Biochemist: How does a protein grip a surface where acidic side chains sit among exposed aromatic rings? That is the problem posed by this site on barstar, a barnase inhibitor from Bacteroidota.

The target sequence: MEKQITIDGNRITSITSFYEEINRVFMTGEDWQLGNSLDAFNDLLYGGFGAIKSDEPVTLLWHNMDKSRQALGHAATRQYYEEKLLPESPFNKEHFREKLDELDRGEGQTYFDILLEIIADHPNIRLRPADE

The starting minibinder, 91 residues long: MLSNKYYHKLSREKKIEFIARRVAKKLKIGEISIEEGLEEFQNFARREMGLDKEFEKIAEKVREALEKFQKGEISEEEFVEAIVKLFLTLE

Computed backbone of the complex, before any changes:
């Protein structure tokens, strides 16, 4: 019997609230929280901690996935790269300027696109949209 | 990216190697900061070993390795080896 884990897209209005929802859904049984990073999300999907045991098959049901796609779309992604470019930021400005330029040309991935790619790299996870 | 089909079959040491190589590659192109790299290793200690407090014993040395790698003072392989050795001291 395949485990089902539900992400509530109504709770997701920003990159920050995406990670809040992920922590709410996956990390309730842990005494720590995942950081707000793509690699943390990737590692979560390997399983072995949080809500996913080891490499067990999981159906990931994403309620109102289209709303999440819009919330983590072009504007949110642009803002994410802009924050990396702030003068006090410790990140490589050339790298993120290139990412921002790609996005502005319509050639880059949105943050939501990147999340989908991460999920697709985990064959134990079956993503199911639920646009309700 | 390592196929997640094989990740769970890896020994703890090989999982550490995988994470260290990912951190090294992203740090080299500037996609992550030193602080983000350090956090990835801390989270690994938490989730795989239950050793968040024990990680603090090696955190400064992990930071030093990250900084040396970023400066080009050590190679990716030297960085990975240093990280693995540091984590083995926690077991």
């Amino acid at each position: 019997m395949e485990k089902q884990i539900t992400i509530d897209g109504n709770r997701i209005t920003s990159i920050t609230s995406f990670y809040e929802e992920i922590n709410r859904v996956f990390m309730t049984g842990e005494d720590w929280q995942l950081g707000n990073s793509l690699d943390a999300f990737n590692d979560l999907l390997y399983g072995g901690f949080g809500a996913i045991k080891s490499d067990e098959p999981v159906t990931l049901l994403w309620h109102n996935m289209d709303k999440s796609r819009q919330a983590l779309g072009h504007a949110a992604t642009r803002q994410y790269y802009e924050e990396k470019l702030l003068p006090e930021s410790p990140f490589n400005k050339e790298h993120f300027r290139e990412k921002l330029d790609e996005l502005d040309r319509g050639e880059g991935q949105t943050y939501f696109d990147i999340l989908l790619e991460i999920i697709a790299d985990h064959p134990n996870i079956r993503l199911r949209p639920a646009d309700e | 990216m390592l196929s997640n089909k094989y990740y769970h079959k890896l020994s703890r040491e090989k999982k550490i190697e995988f994470i260290a190589r990912r951190v090294a590659k992203k740090l080299k192109i500037g996609e992550i900061s030193i602080e983000e790299g350090l956090e990835e290793f801390q989270n690994f200690a938490r989730r795989e070993m239950g050793l968040d407090k024990e990680f603090e014993k090696i955190a400064e040395k992990v930071r030093e390795a990250l900084e040396k790698f970023q400066k080009g003072e050590i190679s990716e392989e030297e960085f990975v080896e240093a990280i693995v050795k540091l984590f083995l001291t926690l077991e």

Structural biologist: The structures and binding effects here all come from prediction, so they are presumably sensible estimates, but none is measured. Each round modifies the best design so far and is compared with it.

Biochemist: Round one is R22Y. The binder's Arg22, in helix 1, forms salt bridges with target Asp39 and Asp43.

Structural biologist: Predicted affinity is much lower, and no reliable binding arrangement emerges. A neutral ring probably cannot replace a positive charge between those carboxylates.

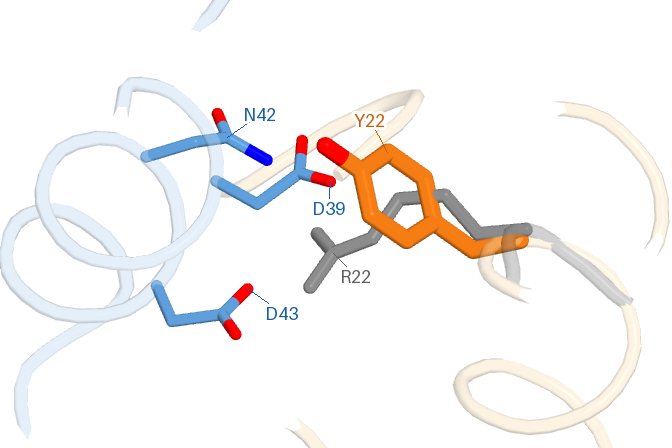
R22Y near target Asp39, Asn42 and Asp43, with the old side chain gray, the new one orange and target residues blue. Only one of the repeated predictions is pictured each time, with dashes for its possible hydrogen bonds; the text follows the consensus of the predictions, so the two can differ.

Biochemist: What about R47M? This helix 2 arginine pairs with target Asp43 and lies against Trp32 and Phe49.

Structural biologist: A large predicted loss, with the complex left uncertain. Methionine keeps a long, flexible chain but has no charge, which suggests the salt bridge matters.

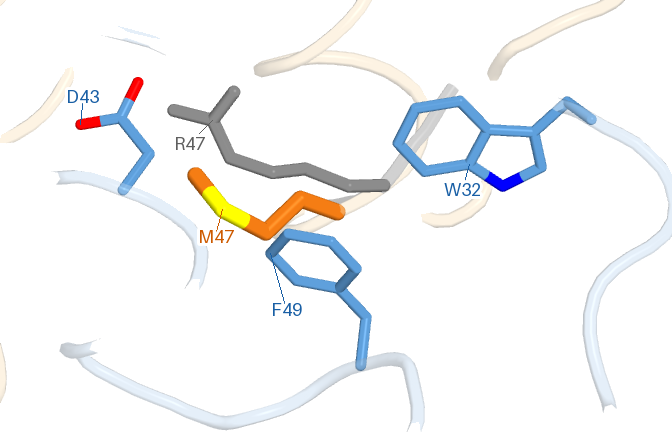
R47M with target Trp32, Asp43 and Phe49.

Biochemist: F18I changes a helix 1 ring that rests on target Tyr46.

Structural biologist: Predicted affinity falls sharply, and the binder cannot be placed reliably. Isoleucine is also hydrophobic, so the ring's size or flatness may be what counts.

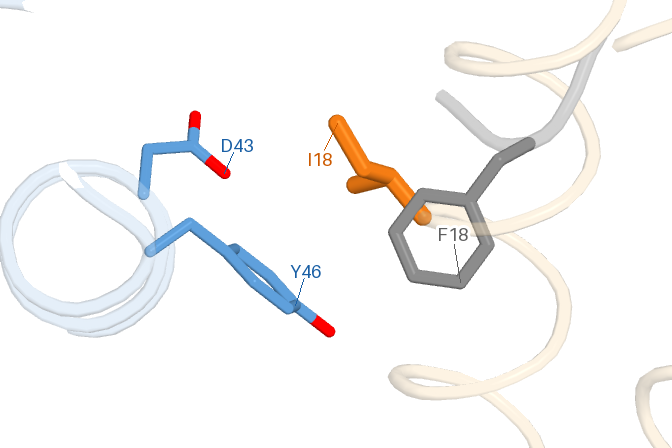
F18I with target Asp43 and Tyr46.

Biochemist: Round four combines I29K and E31W. Both original residues touch target His95.

Structural biologist: Predicted affinity is about level, so neither is kept. The binder shifts: Lys29 makes a backbone hydrogen bond to His95, and Trp31 meets target Leu38, Asp39, Asn42 and Ile118. Binder Tyr7 leaves target Tyr46, so new contacts may merely offset old ones.

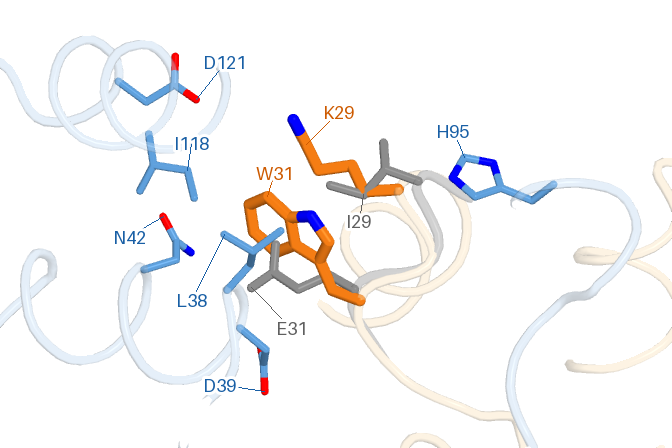
I29K and E31W with target Leu38, Asp39, Asn42, His95 and Ile118.

Biochemist: And E36L with R47F? Binder Glu36 pairs with target Lys84 and touches Phe91, while Arg47 pairs with target Asp43.

Structural biologist: Together they bring a large predicted loss and no dependable complex. Losing both salt bridges is a plausible cause, but the blame cannot be divided.

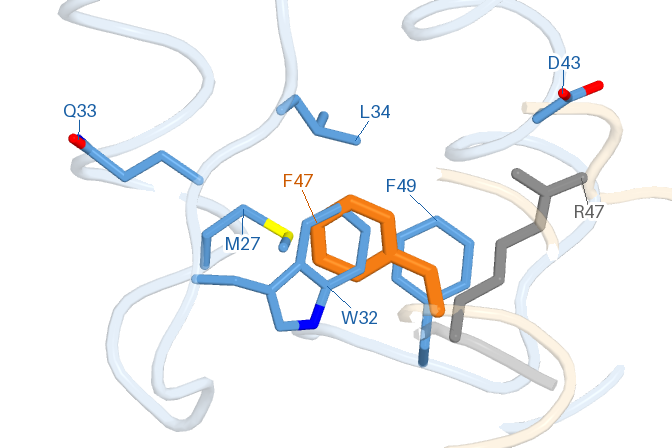
R47F with target Trp32, Asp43 and Phe49.

Biochemist: R47P puts proline in place of that same Asp43 partner.

Structural biologist: Predicted affinity is lower. Pro47 still touches target Trp32 and Phe49, but the salt bridge is gone. The contacts don't explain why proline costs less than methionine.

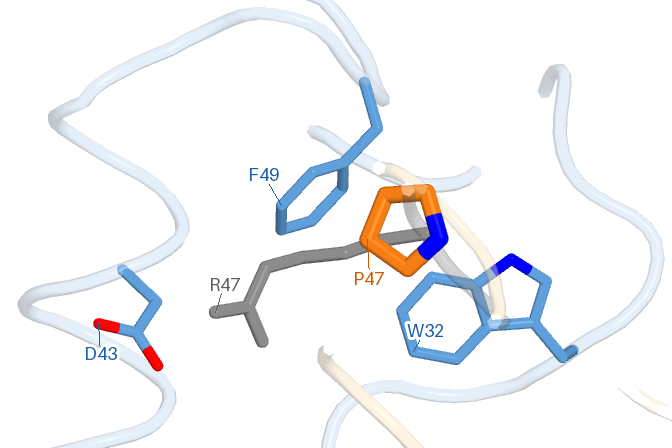
R47P with target Trp32, Asp43 and Phe49.

Biochemist: Y7F removes the hydroxyl from a binder loop residue lying against target Tyr46.

Structural biologist: The predicted loss is large, and the binder's placement becomes doubtful. The hydroxyl apparently matters, though the starting contacts show no hydrogen bond from it to the target.

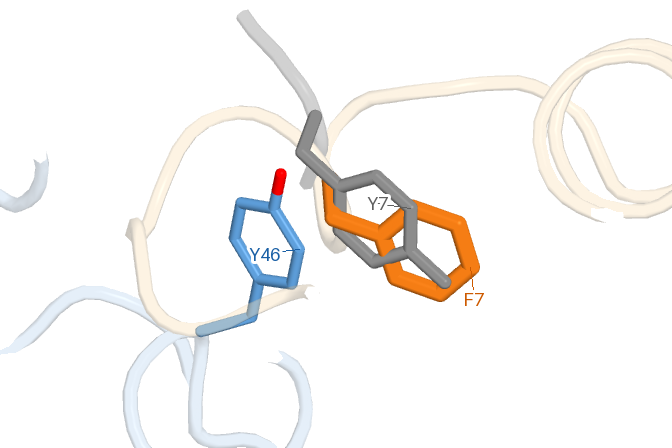
Y7F with target Tyr46.

Biochemist: Next door is H8K. The histidine touches target Tyr46 and Asp55 and hydrogen-bonds to the Tyr46 backbone.

Structural biologist: Predicted affinity is essentially unchanged, and histidine stays. Lys8 keeps the backbone bond and pairs with Asp55, but binder Arg22 loses its bridge to target Asp39, perhaps cancelling the benefit.

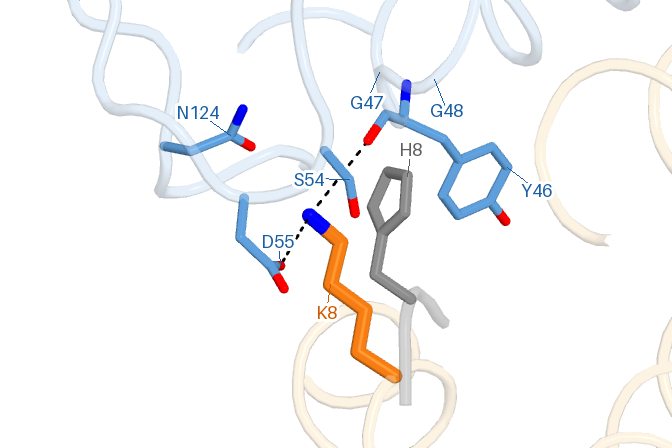
H8K with target Tyr46, Ser54 and Asp55.

Biochemist: F79A is in helix 4, where the phenylalanine has no lasting contact with the target.

Structural biologist: Predicted affinity is higher, making this the best design so far. Ala79 makes no steady contact either, so the interface offers no explanation. The binder's own helices may settle differently.

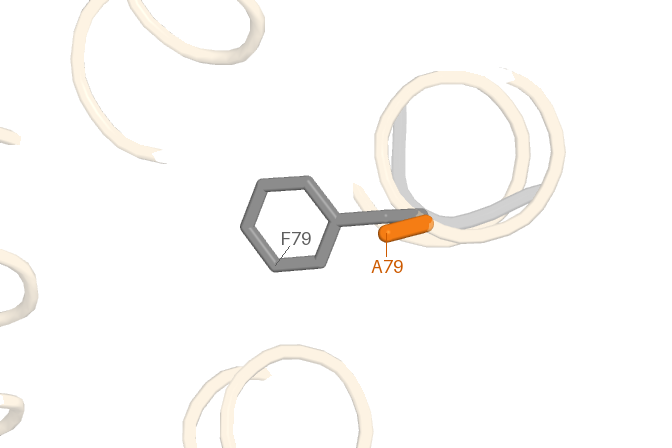
F79A, with no target residue near enough to show.

Biochemist: With Ala79 in place, what does E39T do? The binder's Glu39, in helix 2, only grazes target Gly35.

Structural biologist: It gives a predicted loss. Thr39 has no regular target partner, and its branching near the backbone may suit the helix poorly.

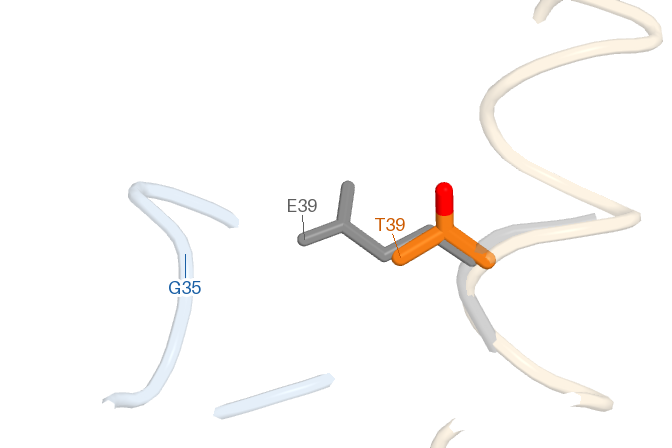
E39T with target Gly35.

Biochemist: I16L swaps isomers in helix 1, at a position without steady target contact.

Structural biologist: That is a large predicted gain, and it is carried forward. Leu16 also stays off the target. Leucine generally favors helices more than isoleucine does, so it might steady the helix that presents Arg22.

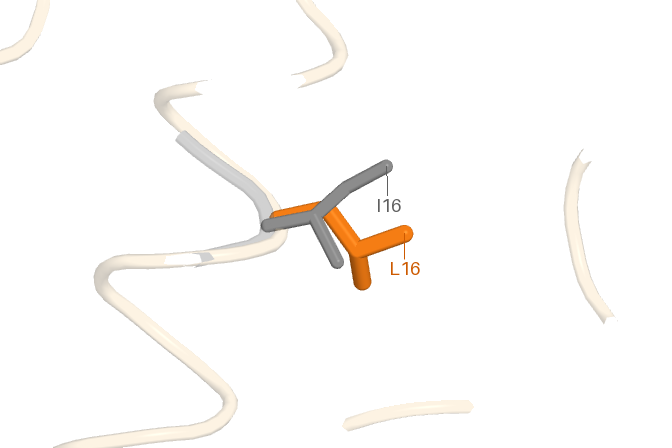
I16L, with no target residue near enough to show.

Biochemist: F18N returns to the binder ring that leans on target Tyr46.

Structural biologist: Predicted affinity is far lower, with no trustworthy complex. As with isoleucine, the missing ring seems the likeliest cause.

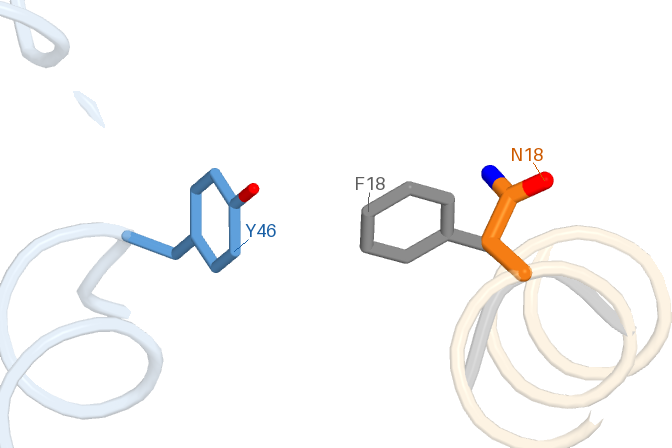
F18N with target Tyr46.

Biochemist: Round thirteen pairs K14E with E40Q. Binder Lys14 has no steady target partner, while Glu40 touches target Asp39 and sits near both its negative charge and that of Asp43.

Structural biologist: Predicted affinity is higher, and both changes are kept. Glu14 remains off the interface, while Gln40 hydrogen-bonds to Asp39. Binder Asn4 gains hydrogen bonds to target Asn42 and Asp121, though Phe18 leaves Tyr46. Relief of charge repulsion is plausible, but neither change is tested alone.

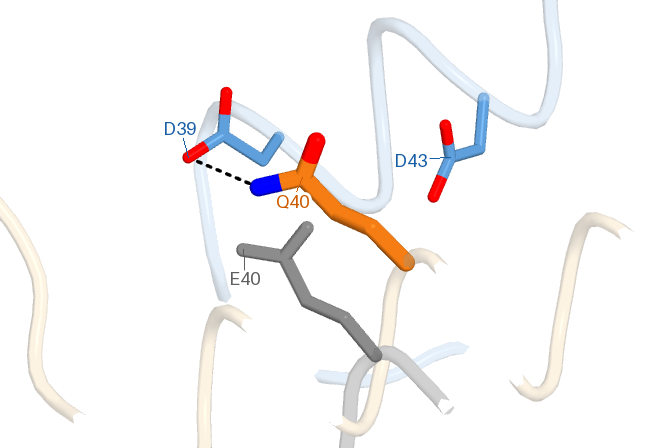
E40Q with target Asp39 and Asp43.

Biochemist: E31D and E39D shorten two binder acids. Glu31 touches target His95, and Glu39 now hydrogen-bonds to target Ser37.

Structural biologist: Predicted affinity holds about steady, and the pair is dropped. Asp31 hydrogen-bonds to His95, but the binder's new Asp39 sits near the like charge of target Asp43, and Gln40 loses its hydrogen bond. These effects may balance.

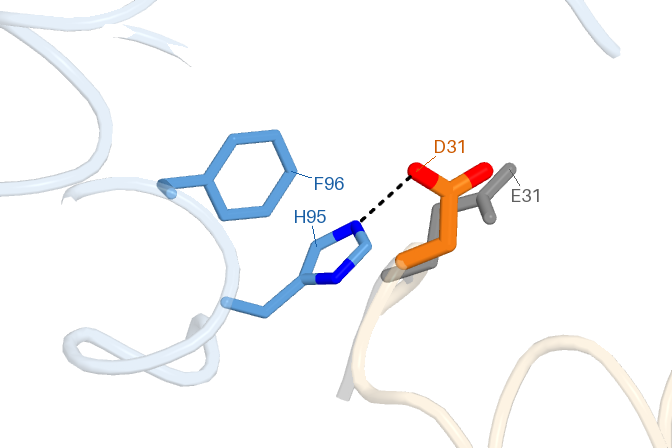
E31D with target His95 and Phe96.

Biochemist: And R47Y? The arginine still pairs with target Asp43, and now lies along Tyr46, Gly47 and Phe49.

Structural biologist: Predicted affinity is lower. Tyr47 reaches target Trp32 and Phe49 without the salt bridge, and binder Ser3 and Asn4 lose hydrogen bonds. As with the other replacements here, nonpolar contact seems unable to make up for the charge.

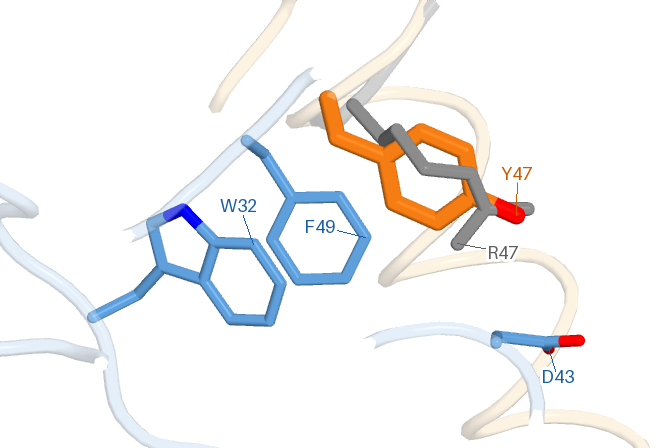
R47Y with target Trp32, Asp43 and Phe49.

Biochemist: Y7S puts a small alcohol where the binder's tyrosine meets target Tyr46.

Structural biologist: A large predicted loss follows. Ser7 has no stable target contact, and neighboring Ser3 and Asn4 again lose hydrogen bonds. Given the phenylalanine result, this loop probably needs ring and hydroxyl together.

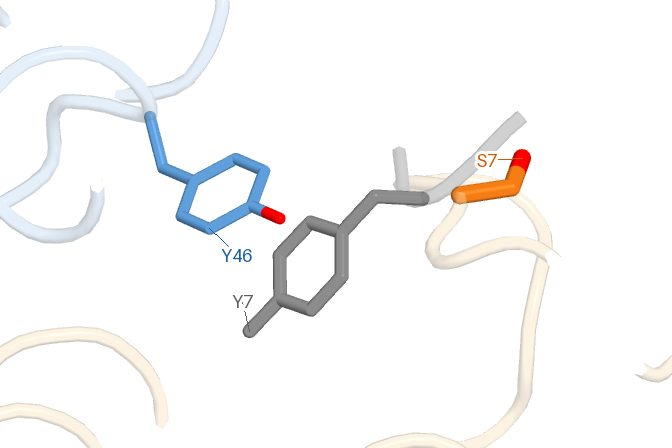
Y7S with target Tyr46.

Biochemist: What of I19V with Q40V? Binder Ile19 touches target Tyr46, and Gln40 hydrogen-bonds to target Asp39.

Structural biologist: There is no clear predicted change, and neither is adopted. Val19 loses its contact, while Val40 only brushes target Asp39 and Asp43. The glutamine's hydrogen bond may therefore be dispensable, although the paired change clouds that inference.

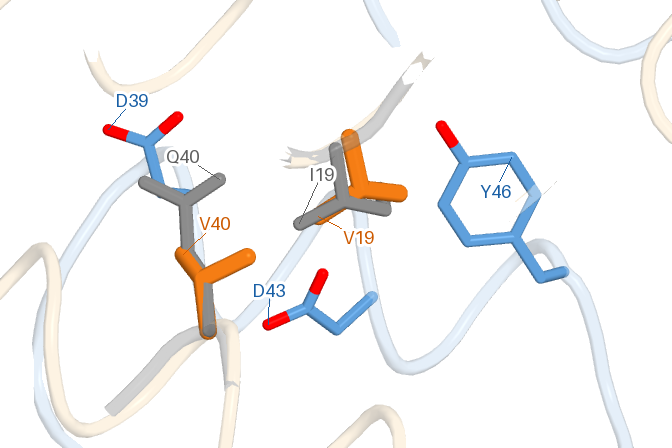
I19V and Q40V with target Asp39, Asp43 and Tyr46.

Biochemist: E39Q neutralizes the binder glutamate that hydrogen-bonds to target Ser37.

Structural biologist: Predicted affinity stays much the same, so glutamate remains. Gln39 gives up that bond and just skims target Asp43, suggesting that neither the bond nor the charge is essential.

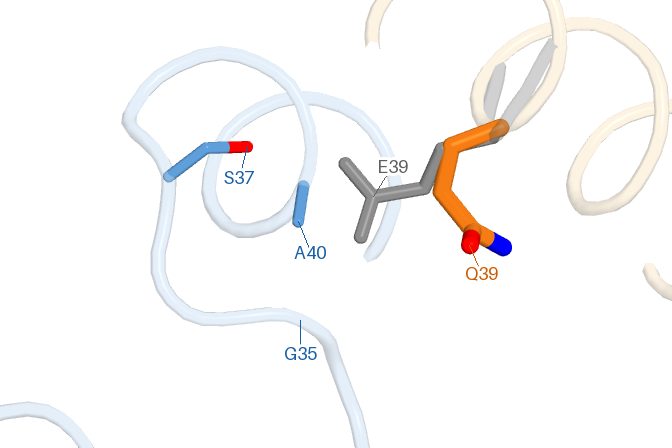
E39Q with target Gly35, Ser37 and Ala40.

Biochemist: Which design comes out best overall?

Structural biologist: The one from round thirteen, carrying K14E, I16L, E40Q and F79A. Its predicted affinity is far higher than the starting design's, and its interface is modelled with confidence.

Its sequence: MLSNKYYHKLSREEKLEFIARRVAKKLKIGEISIEEGLEQFQNFARREMGLDKEFEKIAEKVREALEKFQKGEISEEEAVEAIVKLFLTLE

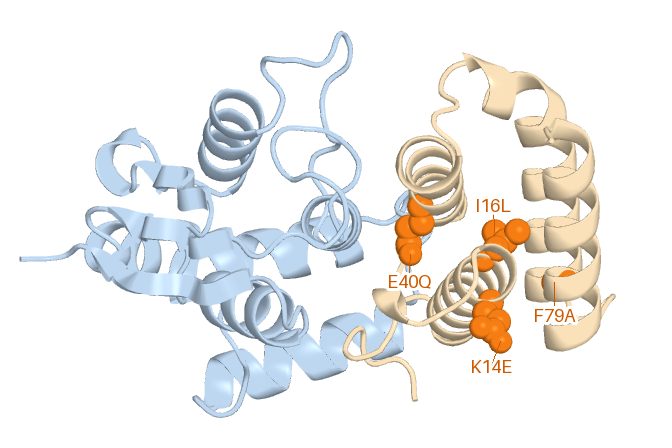
The final complex, with the target pale blue, the binder pale orange and the changed side chains as orange spheres.

Biochemist: So what does this target want from a binder?

Structural biologist: The predictions favor arginines at binder positions 22 and 47, facing target Asp43, and a neutral residue at 40 beside the acidic patch. Around target Tyr46, they favor tyrosine at 7, with Asn4 and His8 supplying hydrogen bonds. Phenylalanine is preferred at 18, even though its direct contact is absent from the final model. Binder Lys26 and Glu36 add salt bridges to target Asp39 and Lys84, but neither is tested alone.

Away from the interface, the predictions favor leucine at 16 and alanine at 79, so the scaffold deserves attention too. They argue against uncharged replacements for either arginine, trimming the aromatic side chains at 7 and 18, and threonine at 39.